The target is a 134-residue IDEAL domain-containing protein from Bacillaceae. Its binding site is largely helical, with hydrophobic side chains lying alongside polar and charged ones. All structures and binding outcomes described here were computationally predicted, and none was measured experimentally.

Target sequence: MDLIVSSENGIKVECLEYGYKKENLVSHSKTLQCGDVLTVSNKGKYVVGVGWFVLISVNKKIKDYMWTKELEEAIHSNKTMPIIDCMLDYFNVSFQLDRALESRNKQLFLSLSEKKTKLSFLYNRISGKLPVGL

Starting minibinder: SVEEIRRAIDRRMDTYDPEVVAASIIRLIDFFVELDPAVAPQFRAFLEELADDPRFSPFGPVSGRFRRAIEKLR

The two are predicted to dock like this:
Amino acid sequence: MDLIVSSENGIKVECLEYGYKKENLVSHSKTLQCGDVLTVSNKGKYVVGVGWFVLISVNKKIKDYMWTKELEEAIHSNKTMPIIDCMLDYFNVSFQLDRALESRNKQLFLSLSEKKTKLSFLYNRISGKLPVGL
Amino acid sequence: SVEEIRRAIDRRMDTYDPEVVAASIIRLIDFFVELDPAVAPQFRAFLEELADDPRFSPFGPVSGRFRRAIEKLR
């Protein structure tokens, strides 16, 4: 599952370095920036007293075990979103803009243009990060 | 994946016009096929499923969009 960081301030996540339980956990904090593309793998590590960390690639390059609780919180608070949803929202707004232009609805056109500006930034980050020849 | 797209469709069908959803799915599929033409058979099969989906009115203009997209992938 691929996600994009949509929060302008990014998200802060704990990354596992070493340890199997809370008492000997070694971790560091990392800030993921708006427009970072996250690839969530099926590889995880369980830390007793803390929970699951999942192996995540950032922009198809850097890989870290990130605490799933913070990732779930980011999804629920709309600080990240699946890239499929982001791309569909971008296409939806683009299609609605064409309709607003055809109907000569100036206020709807201006509102949709503002939405499209943010989605265009995220969409360009997604398309630039996807590997050729998937 | 196709399953991720299917879930994304389900989340949008109650909120958005089916024509808007269909047009957006077609653009998304075109994007992925352009990146990797080897996935075209998988997405063609998915488009055939969508063309027969009652949520898109199988004999209406929305289903026609899916059928034209299927032909484009040949």

The binder's first two helices faced the site. Each variant was compared with the reference, the best design up to that point. All replacements were in the 74-residue binder, and residues numbered above 80 belong to the target.

## Variant 1

With Glu4→Gln, Arg11→Ile and Asp36→Glu, predicted binding was essentially unaffected, and the starting design remained the reference. Ile11 gave up a salt bridge to target Asp85, which therefore seemed dispensable here, while Gln4 settled against Ile84 and Glu36 still met Gly133.

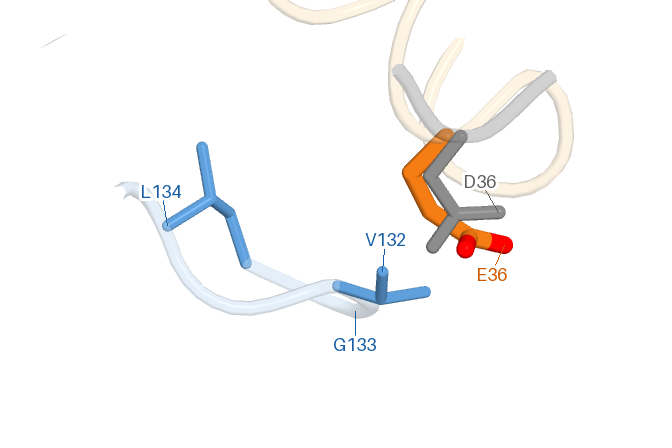
Asp36→Glu near target Val132, Gly133 and Leu134, with the old side chain gray, the new one orange and target residues blue. Dashes in these pictures mark polar contacts in a single prediction; the text goes by what most predictions agree on, which may be fewer bonds.

## Variant 2

Tyr16→Phe, Glu19→Asn and Ile25→Lys made the binder a far worse predicted partner. No reliable complex emerged. Removing the charge that paired Glu19 with target Arg99, or placing lysine near hydrophobic Leu88, may have contributed.

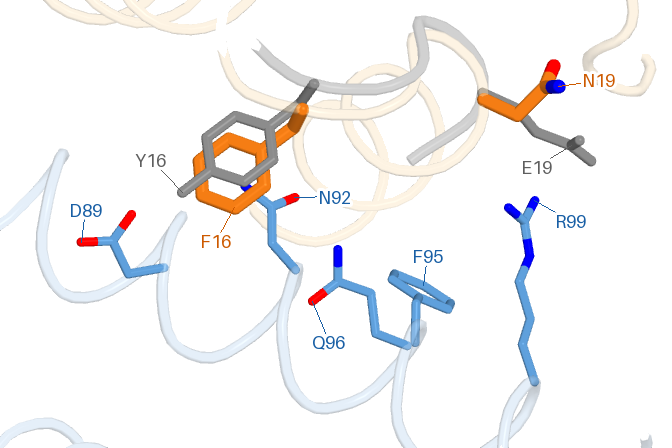
Tyr16→Phe and Glu19→Asn near target Asn92, Phe95 and Arg99.

## Variant 3

The replacements Ile5→Val, Ala23→Ser and Asp36→Pro brought a large decline in predicted binding. The binder could not be placed with confidence. The first two reduced the hydrophobic surface offered to target Ile84 and Phe95, and proline may have constrained the loop beside Gly133.

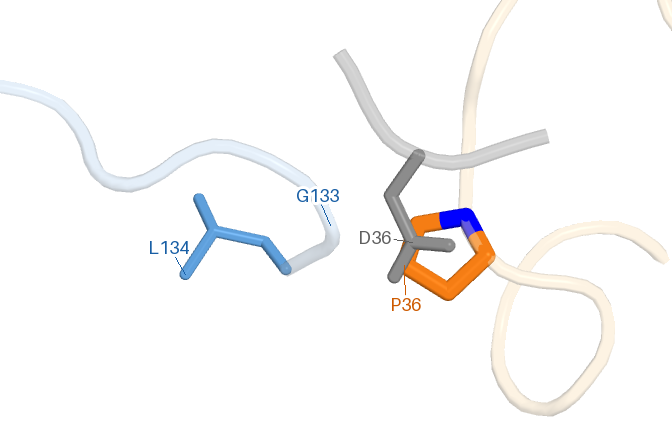
Asp36→Pro, overlaid on the reference pose, near target Gly133 and Leu134.

## Variant 4

In the modelled complex, Arg11→Phe, Tyr16→Phe and Leu35→Met were together roughly affinity-neutral. Phe16 rested against target Gln96, while the Asp85 salt bridge and the contact of position 35 with Leu130 disappeared. Neither appeared essential.

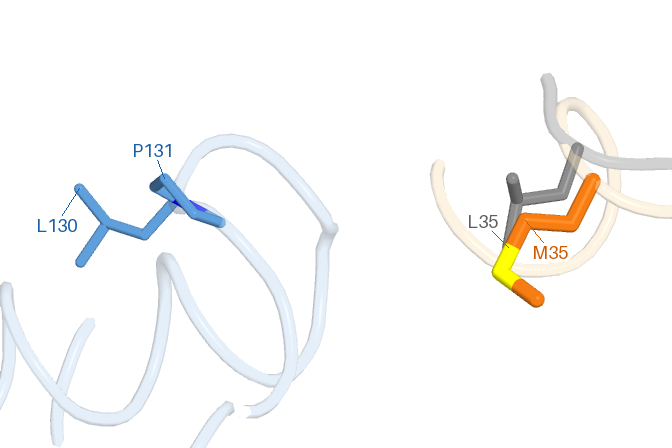
Leu35→Met near target Leu130 and Pro131.

## Variant 5

Introduced into the reference, Arg11→Leu, Leu28→Lys and Asp36→Glu severely impaired predicted binding, leaving no credible arrangement. Leu28 had nestled among target Ile84, Met87, Leu88 and Phe91. Burying a charge there was the likeliest cause, since similar replacements at 11 and 36 had been tolerated.

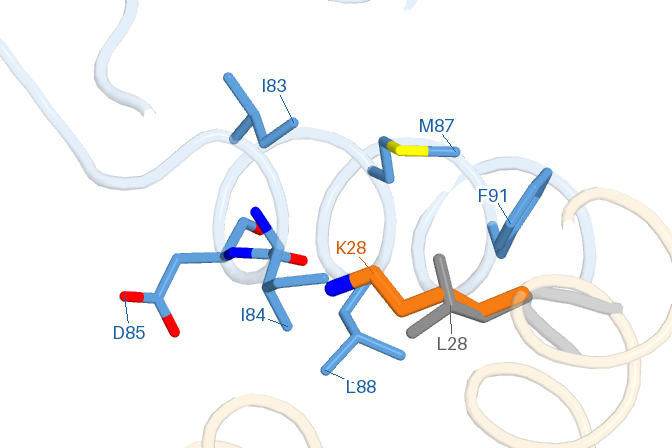
Leu28→Lys, overlaid on the reference pose, near target Ile84, Met87, Leu88 and Phe91.

## Variant 6

The net result of Glu4→Asp, Tyr16→Phe and Ser24→Ala was poorer predicted binding. Ser24 had hydrogen-bonded to the side chain and backbone of target Asn92, whereas alanine merely lay against Phe91. With Asp4 still grazing Ile84 and Phe16 meeting Asn92, the missing serine hydroxyl was a plausible explanation.

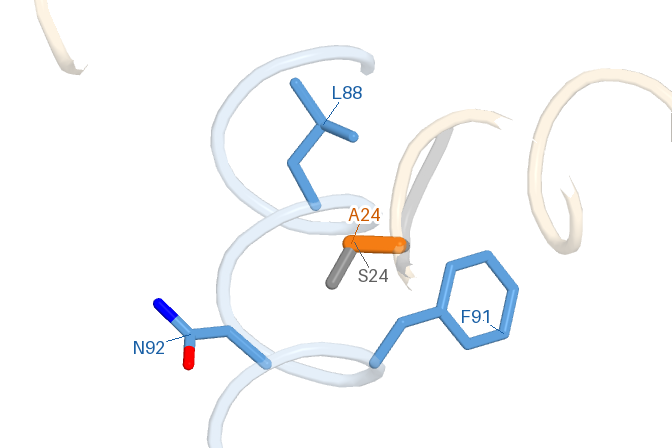
Ser24→Ala near target Leu88, Phe91 and Asn92.

## Variant 7

Carrying Arg12→Trp, Arg27→Asn and Asp36→Glu, the binder was predicted to bind less well. Trp12 contacted target Ile84 and Leu88 and hydrogen-bonded to Asp85, but could not reproduce arginine's salt bridges to Asp85 and Asp89. Asn27 still met Phe91, while Glu36 lost hold of Gly133.

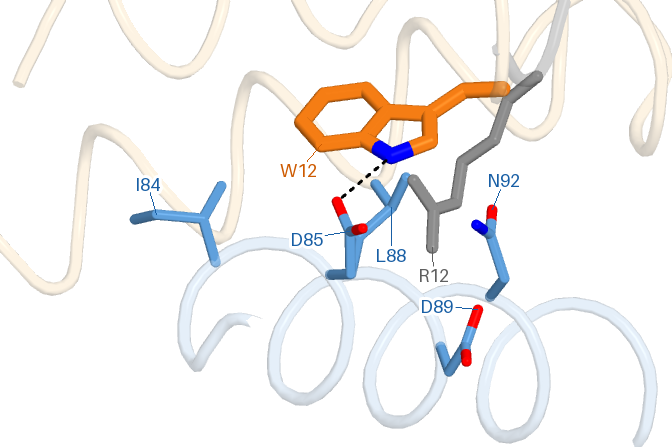
Arg12→Trp near target Ile84, Asp85, Leu88 and Asp89.

## Variant 8

Glu19→Leu, Phe32→Glu and Leu35→Tyr were followed by a steep fall in predicted binding, with no dependable model of the complex. The variant removed the partner of target Arg99 and put a carboxylate where an aromatic ring had covered Ile84. Either could have been costly.

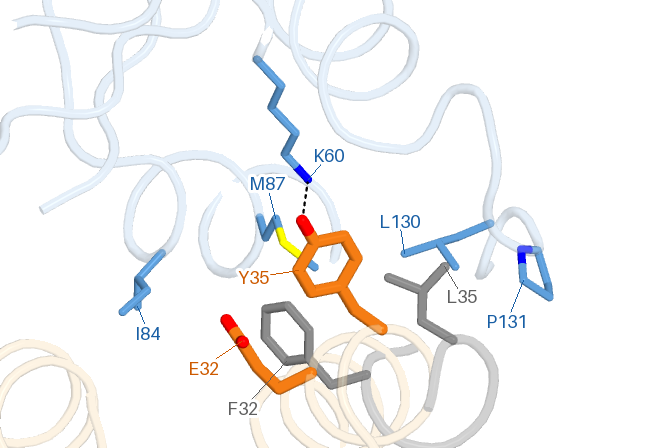
Leu35→Tyr and Phe32→Glu near target Ile84, Met87 and Leu130.

## Variant 9

The pair Glu19→Gln and Phe32→Ala reduced predicted affinity. Neutral Gln19 only brushed target Arg99, and Ala32 contacted Leu134 instead of Ile84, from which Leu28 also withdrew. Lost charge pairing and thinner hydrophobic packing were both possible causes.

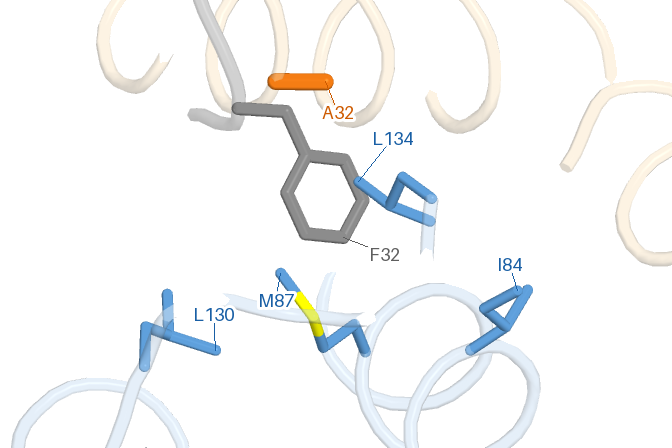
Phe32→Ala near target Ile84, Met87, Leu130 and Leu134.

## Variant 10

Applied to the reference, Arg12→Tyr, Arg27→Lys and Leu28→Tyr greatly weakened predicted binding. The binder's placement became uncertain. Tyr12 could not form salt bridges with the target aspartates, and Tyr28 may have been too bulky or polar for the hydrophobic patch.

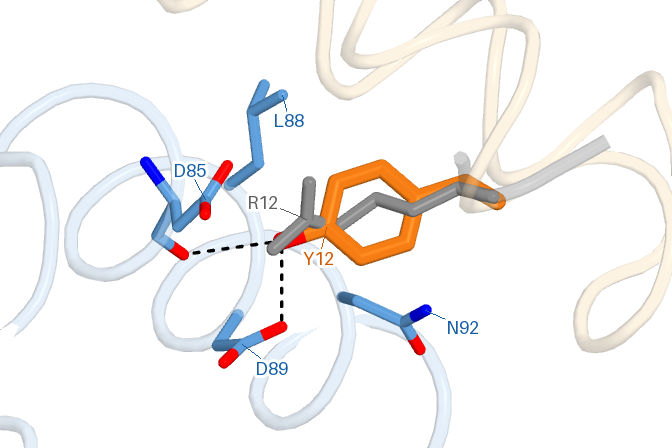
Arg12→Tyr near target Asp85, Leu88, Asp89 and Asn92.

## Variant 11

Thr15→Lys and Leu35→Arg yielded improved predicted binding, and this variant became the reference. Lys15 had no stable target partner, and Arg35 traded packing against Leu130 for glancing contacts around it. Tyr16 gained contact with Asn92, but so had it in earlier variants that did not improve. The contacts did not explain the gain.

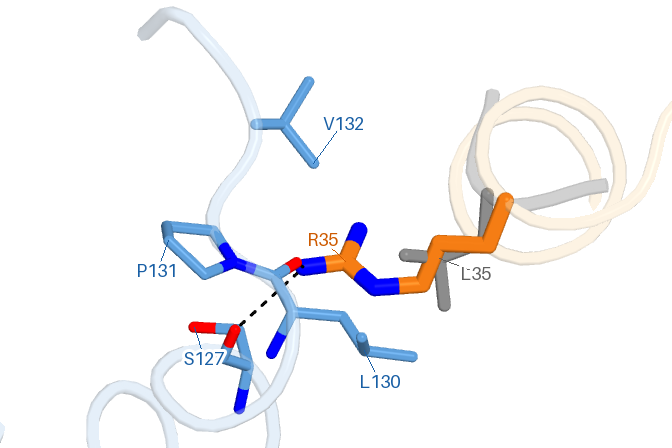
Leu35→Arg near target Ser127, Leu130, Pro131 and Val132.

## Variant 12

Ala8→Asn, Val20→Ser and Asp30→Glu made the binder a better predicted partner, and all three were carried forward. Where alanine had made only faint contact, Asn8 hydrogen-bonded to target Asp85 and lay against Leu88, which may have outweighed Arg12's lost salt bridge to Asp85. Ser20 stayed against Phe95, and Glu30 had no lasting contact.

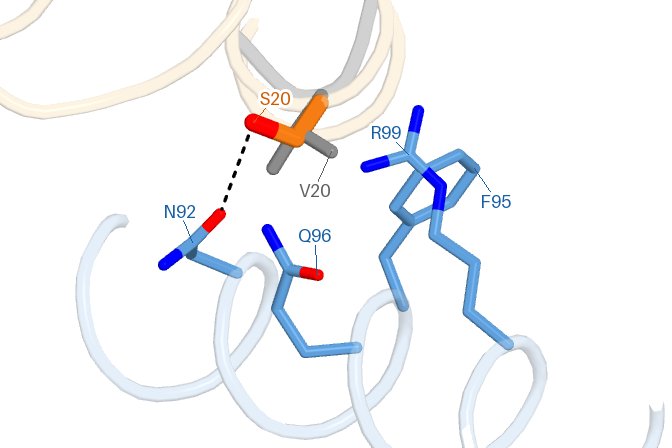
Val20→Ser near target Asn92, Phe95, Gln96 and Arg99.

## Variant 13

The replacements Arg12→Ser, Lys15→Arg and Ser63→Val produced an improvement in predicted binding, giving a new reference. Ser12 relinquished arginine's contacts with target Asp85, Leu88 and Asp89, but Arg11 now paired with both aspartates and Tyr16 reached Val93. The smaller residue may have let its neighbours settle more favourably. Arg15 only grazed Asp89, and Val63 made no persistent contact.

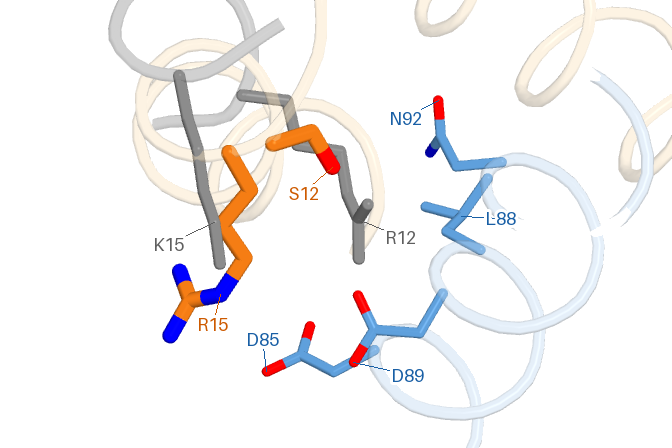
Arg12→Ser and Lys15→Arg near target Asp85, Leu88, Asp89 and Asn92.

## Variant 14

In the modelled complex, Ser24→Met, Arg27→Met and Phe32→Tyr were strongly affinity-reducing. Met27 and Tyr32 preserved contact with target Phe91 and Ile84, respectively. Met24, however, replaced serine's hydrogen bonds to Phe91 and Asn92 with packing alone, and Arg11 lost Asp89, suggesting that added bulk had shifted the binder.

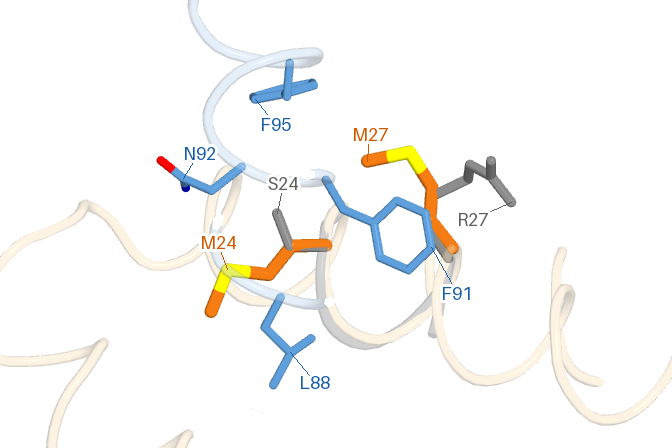
Ser24→Met and Arg27→Met near target Leu88, Phe91, Asn92 and Phe95.

## Variant 15

Placed in the reference, Ser12→Asp, Leu28→Arg and Asp36→Asn sharply impaired predicted binding, and no trustworthy complex formed. Arg28 again brought charge into the target's hydrophobic patch, while Asp12 may have been repelled by Asp85 and Asp89.

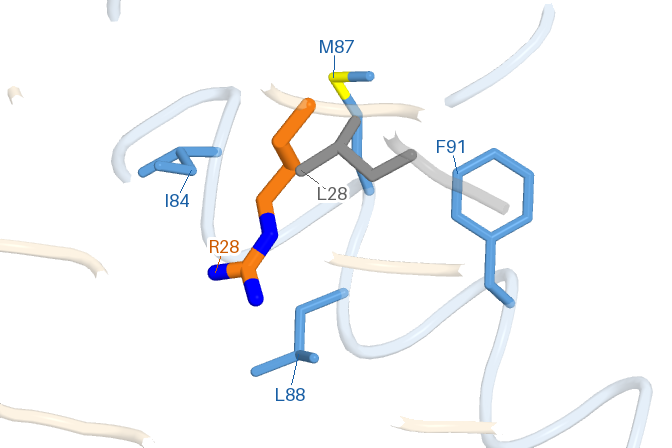
Leu28→Arg near target Ile84, Met87, Leu88 and Phe91.

## Variant 16

Arg15→Ile, Phe31→Leu and Asp36→Phe left predicted binding about the same, and were not retained. Leu31 made only light contacts in place of the ring's packing against target Met87, Ser127 and Leu130. Ile15 had no steady partner, and Phe36 still met Gly133. These positions appeared permissive, although opposing effects could have cancelled.

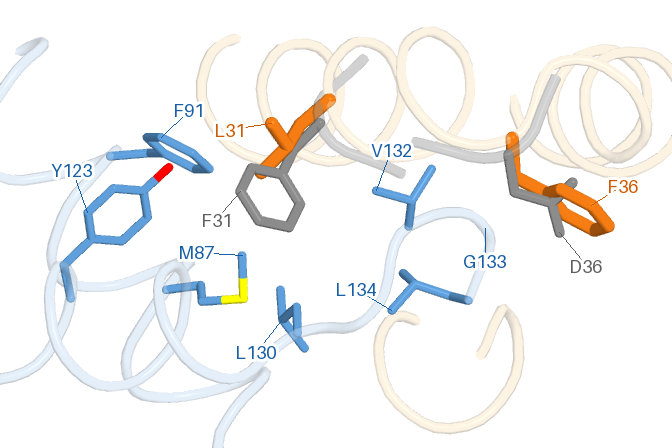
Phe31→Leu and Asp36→Phe near target Met87, Leu130 and Gly133.

## Variant 17

With Asn8→Leu, Ser20→Ala and Ser24→Thr, the binder was expected to bind much worse. All three still touched the target, but their hydrogen bonds to Asp85, Phe91 and Asn92 vanished, as did Arg11's salt bridge to Asp89. Threonine retains a hydroxyl, so its extra methyl group may have obstructed the geometry that serine adopted.

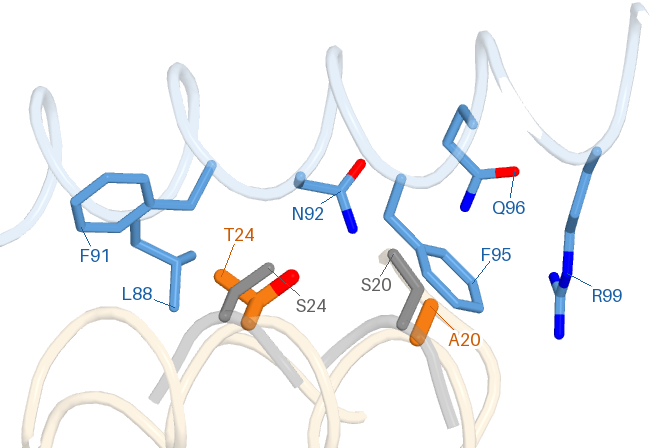
Ser24→Thr and Ser20→Ala near target Phe91, Asn92 and Phe95.

## Variant 18

Arg11→Met, Ser24→Glu and Arg35→Glu led to a large decline in predicted binding. No convincing placement was found. Met11 removed the charge facing target Asp85 and Asp89, Glu24 probably crowded Phe91 and Asn92, and Glu35 reversed a peripheral charge. Their effects could not be separated.

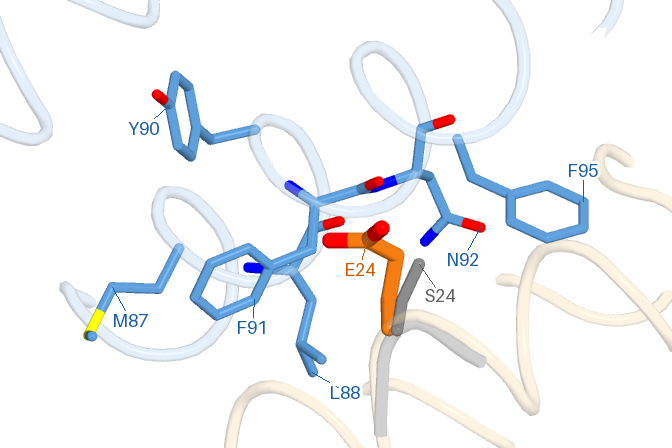
Ser24→Glu, overlaid on the reference pose, near target Leu88, Phe91 and Asn92.

## Variant 19

The combination of Asn8→Val, Ser20→Ala and Ser24→Thr greatly lowered predicted affinity. Val8 kept contact with target Leu88 but not Asp85, and the hydrogen bonds to Phe91 and Asn92 were again absent. As in variant 17, nonpolar contact seemed a poor substitute for them.

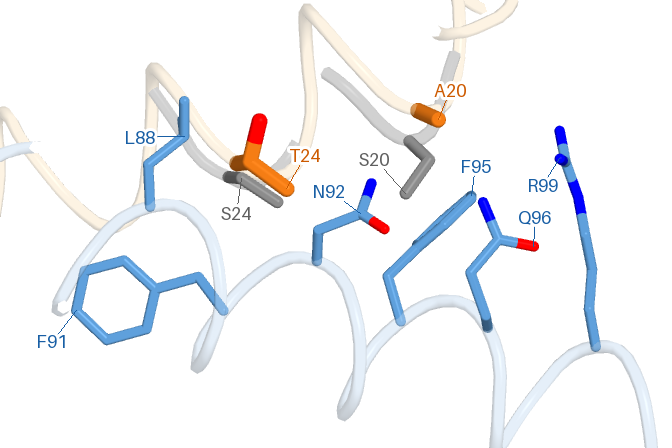
Ser24→Thr and Ser20→Ala near target Leu88, Phe91, Asn92 and Phe95.

## The resulting design and the target's preferences

Variant 13 was the best overall, with a confidently modelled interface and far better predicted binding than the starting design. It carried Ala8→Asn, Arg12→Ser, Thr15→Arg (by way of lysine), Val20→Ser, Asp30→Glu, Leu35→Arg and Ser63→Val.

Final sequence: SVEEIRRNIDRSMDRYDPESVAASIIRLIEFFVERDPAVAPQFRAFLEELADDPRFSPFGPVVGRFRRAIEKLR

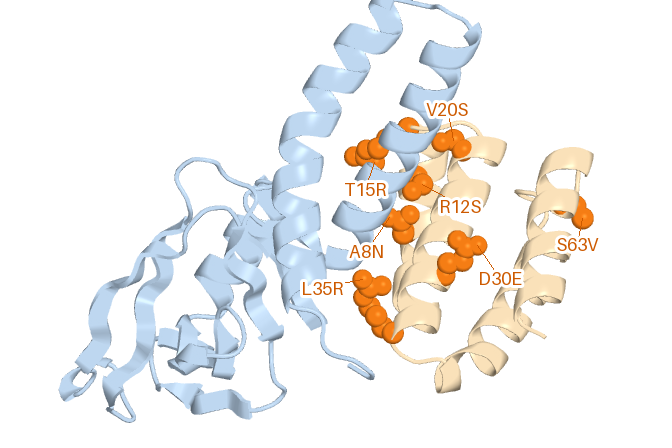
The final complex, with the target pale blue, the binder pale orange and side chains differing from the start as orange spheres.

Because replacements were always combined, preferences at single positions remained inferences. The predictions favoured a hydrophobic centre, with binder Leu28 against target Ile84, Met87, Leu88 and Phe91, and Phe32 also covering Ile84. Beside it they favoured small hydrogen-bonding side chains: Ser24 and Ser20 at target Asn92, and Asn8 at Asp85. Every variant that replaced Ser24 or Leu28 fared worse.

Around this centre, the favoured design placed Arg11 against the target's two aspartates, with a small neutral residue at 12, and kept binder Asp17 and Glu19 near Arg99. Ala23 lay against Phe95 and Arg27 along Phe91, while positions 15, 31, 35 and 36 accepted some variation. The predictions argued against charge or an aromatic ring at 28, a small or polar residue at 32, anything larger than serine at 24, and exchanging the hydrogen bonds at Asp85 and Asn92 for hydrophobic contact.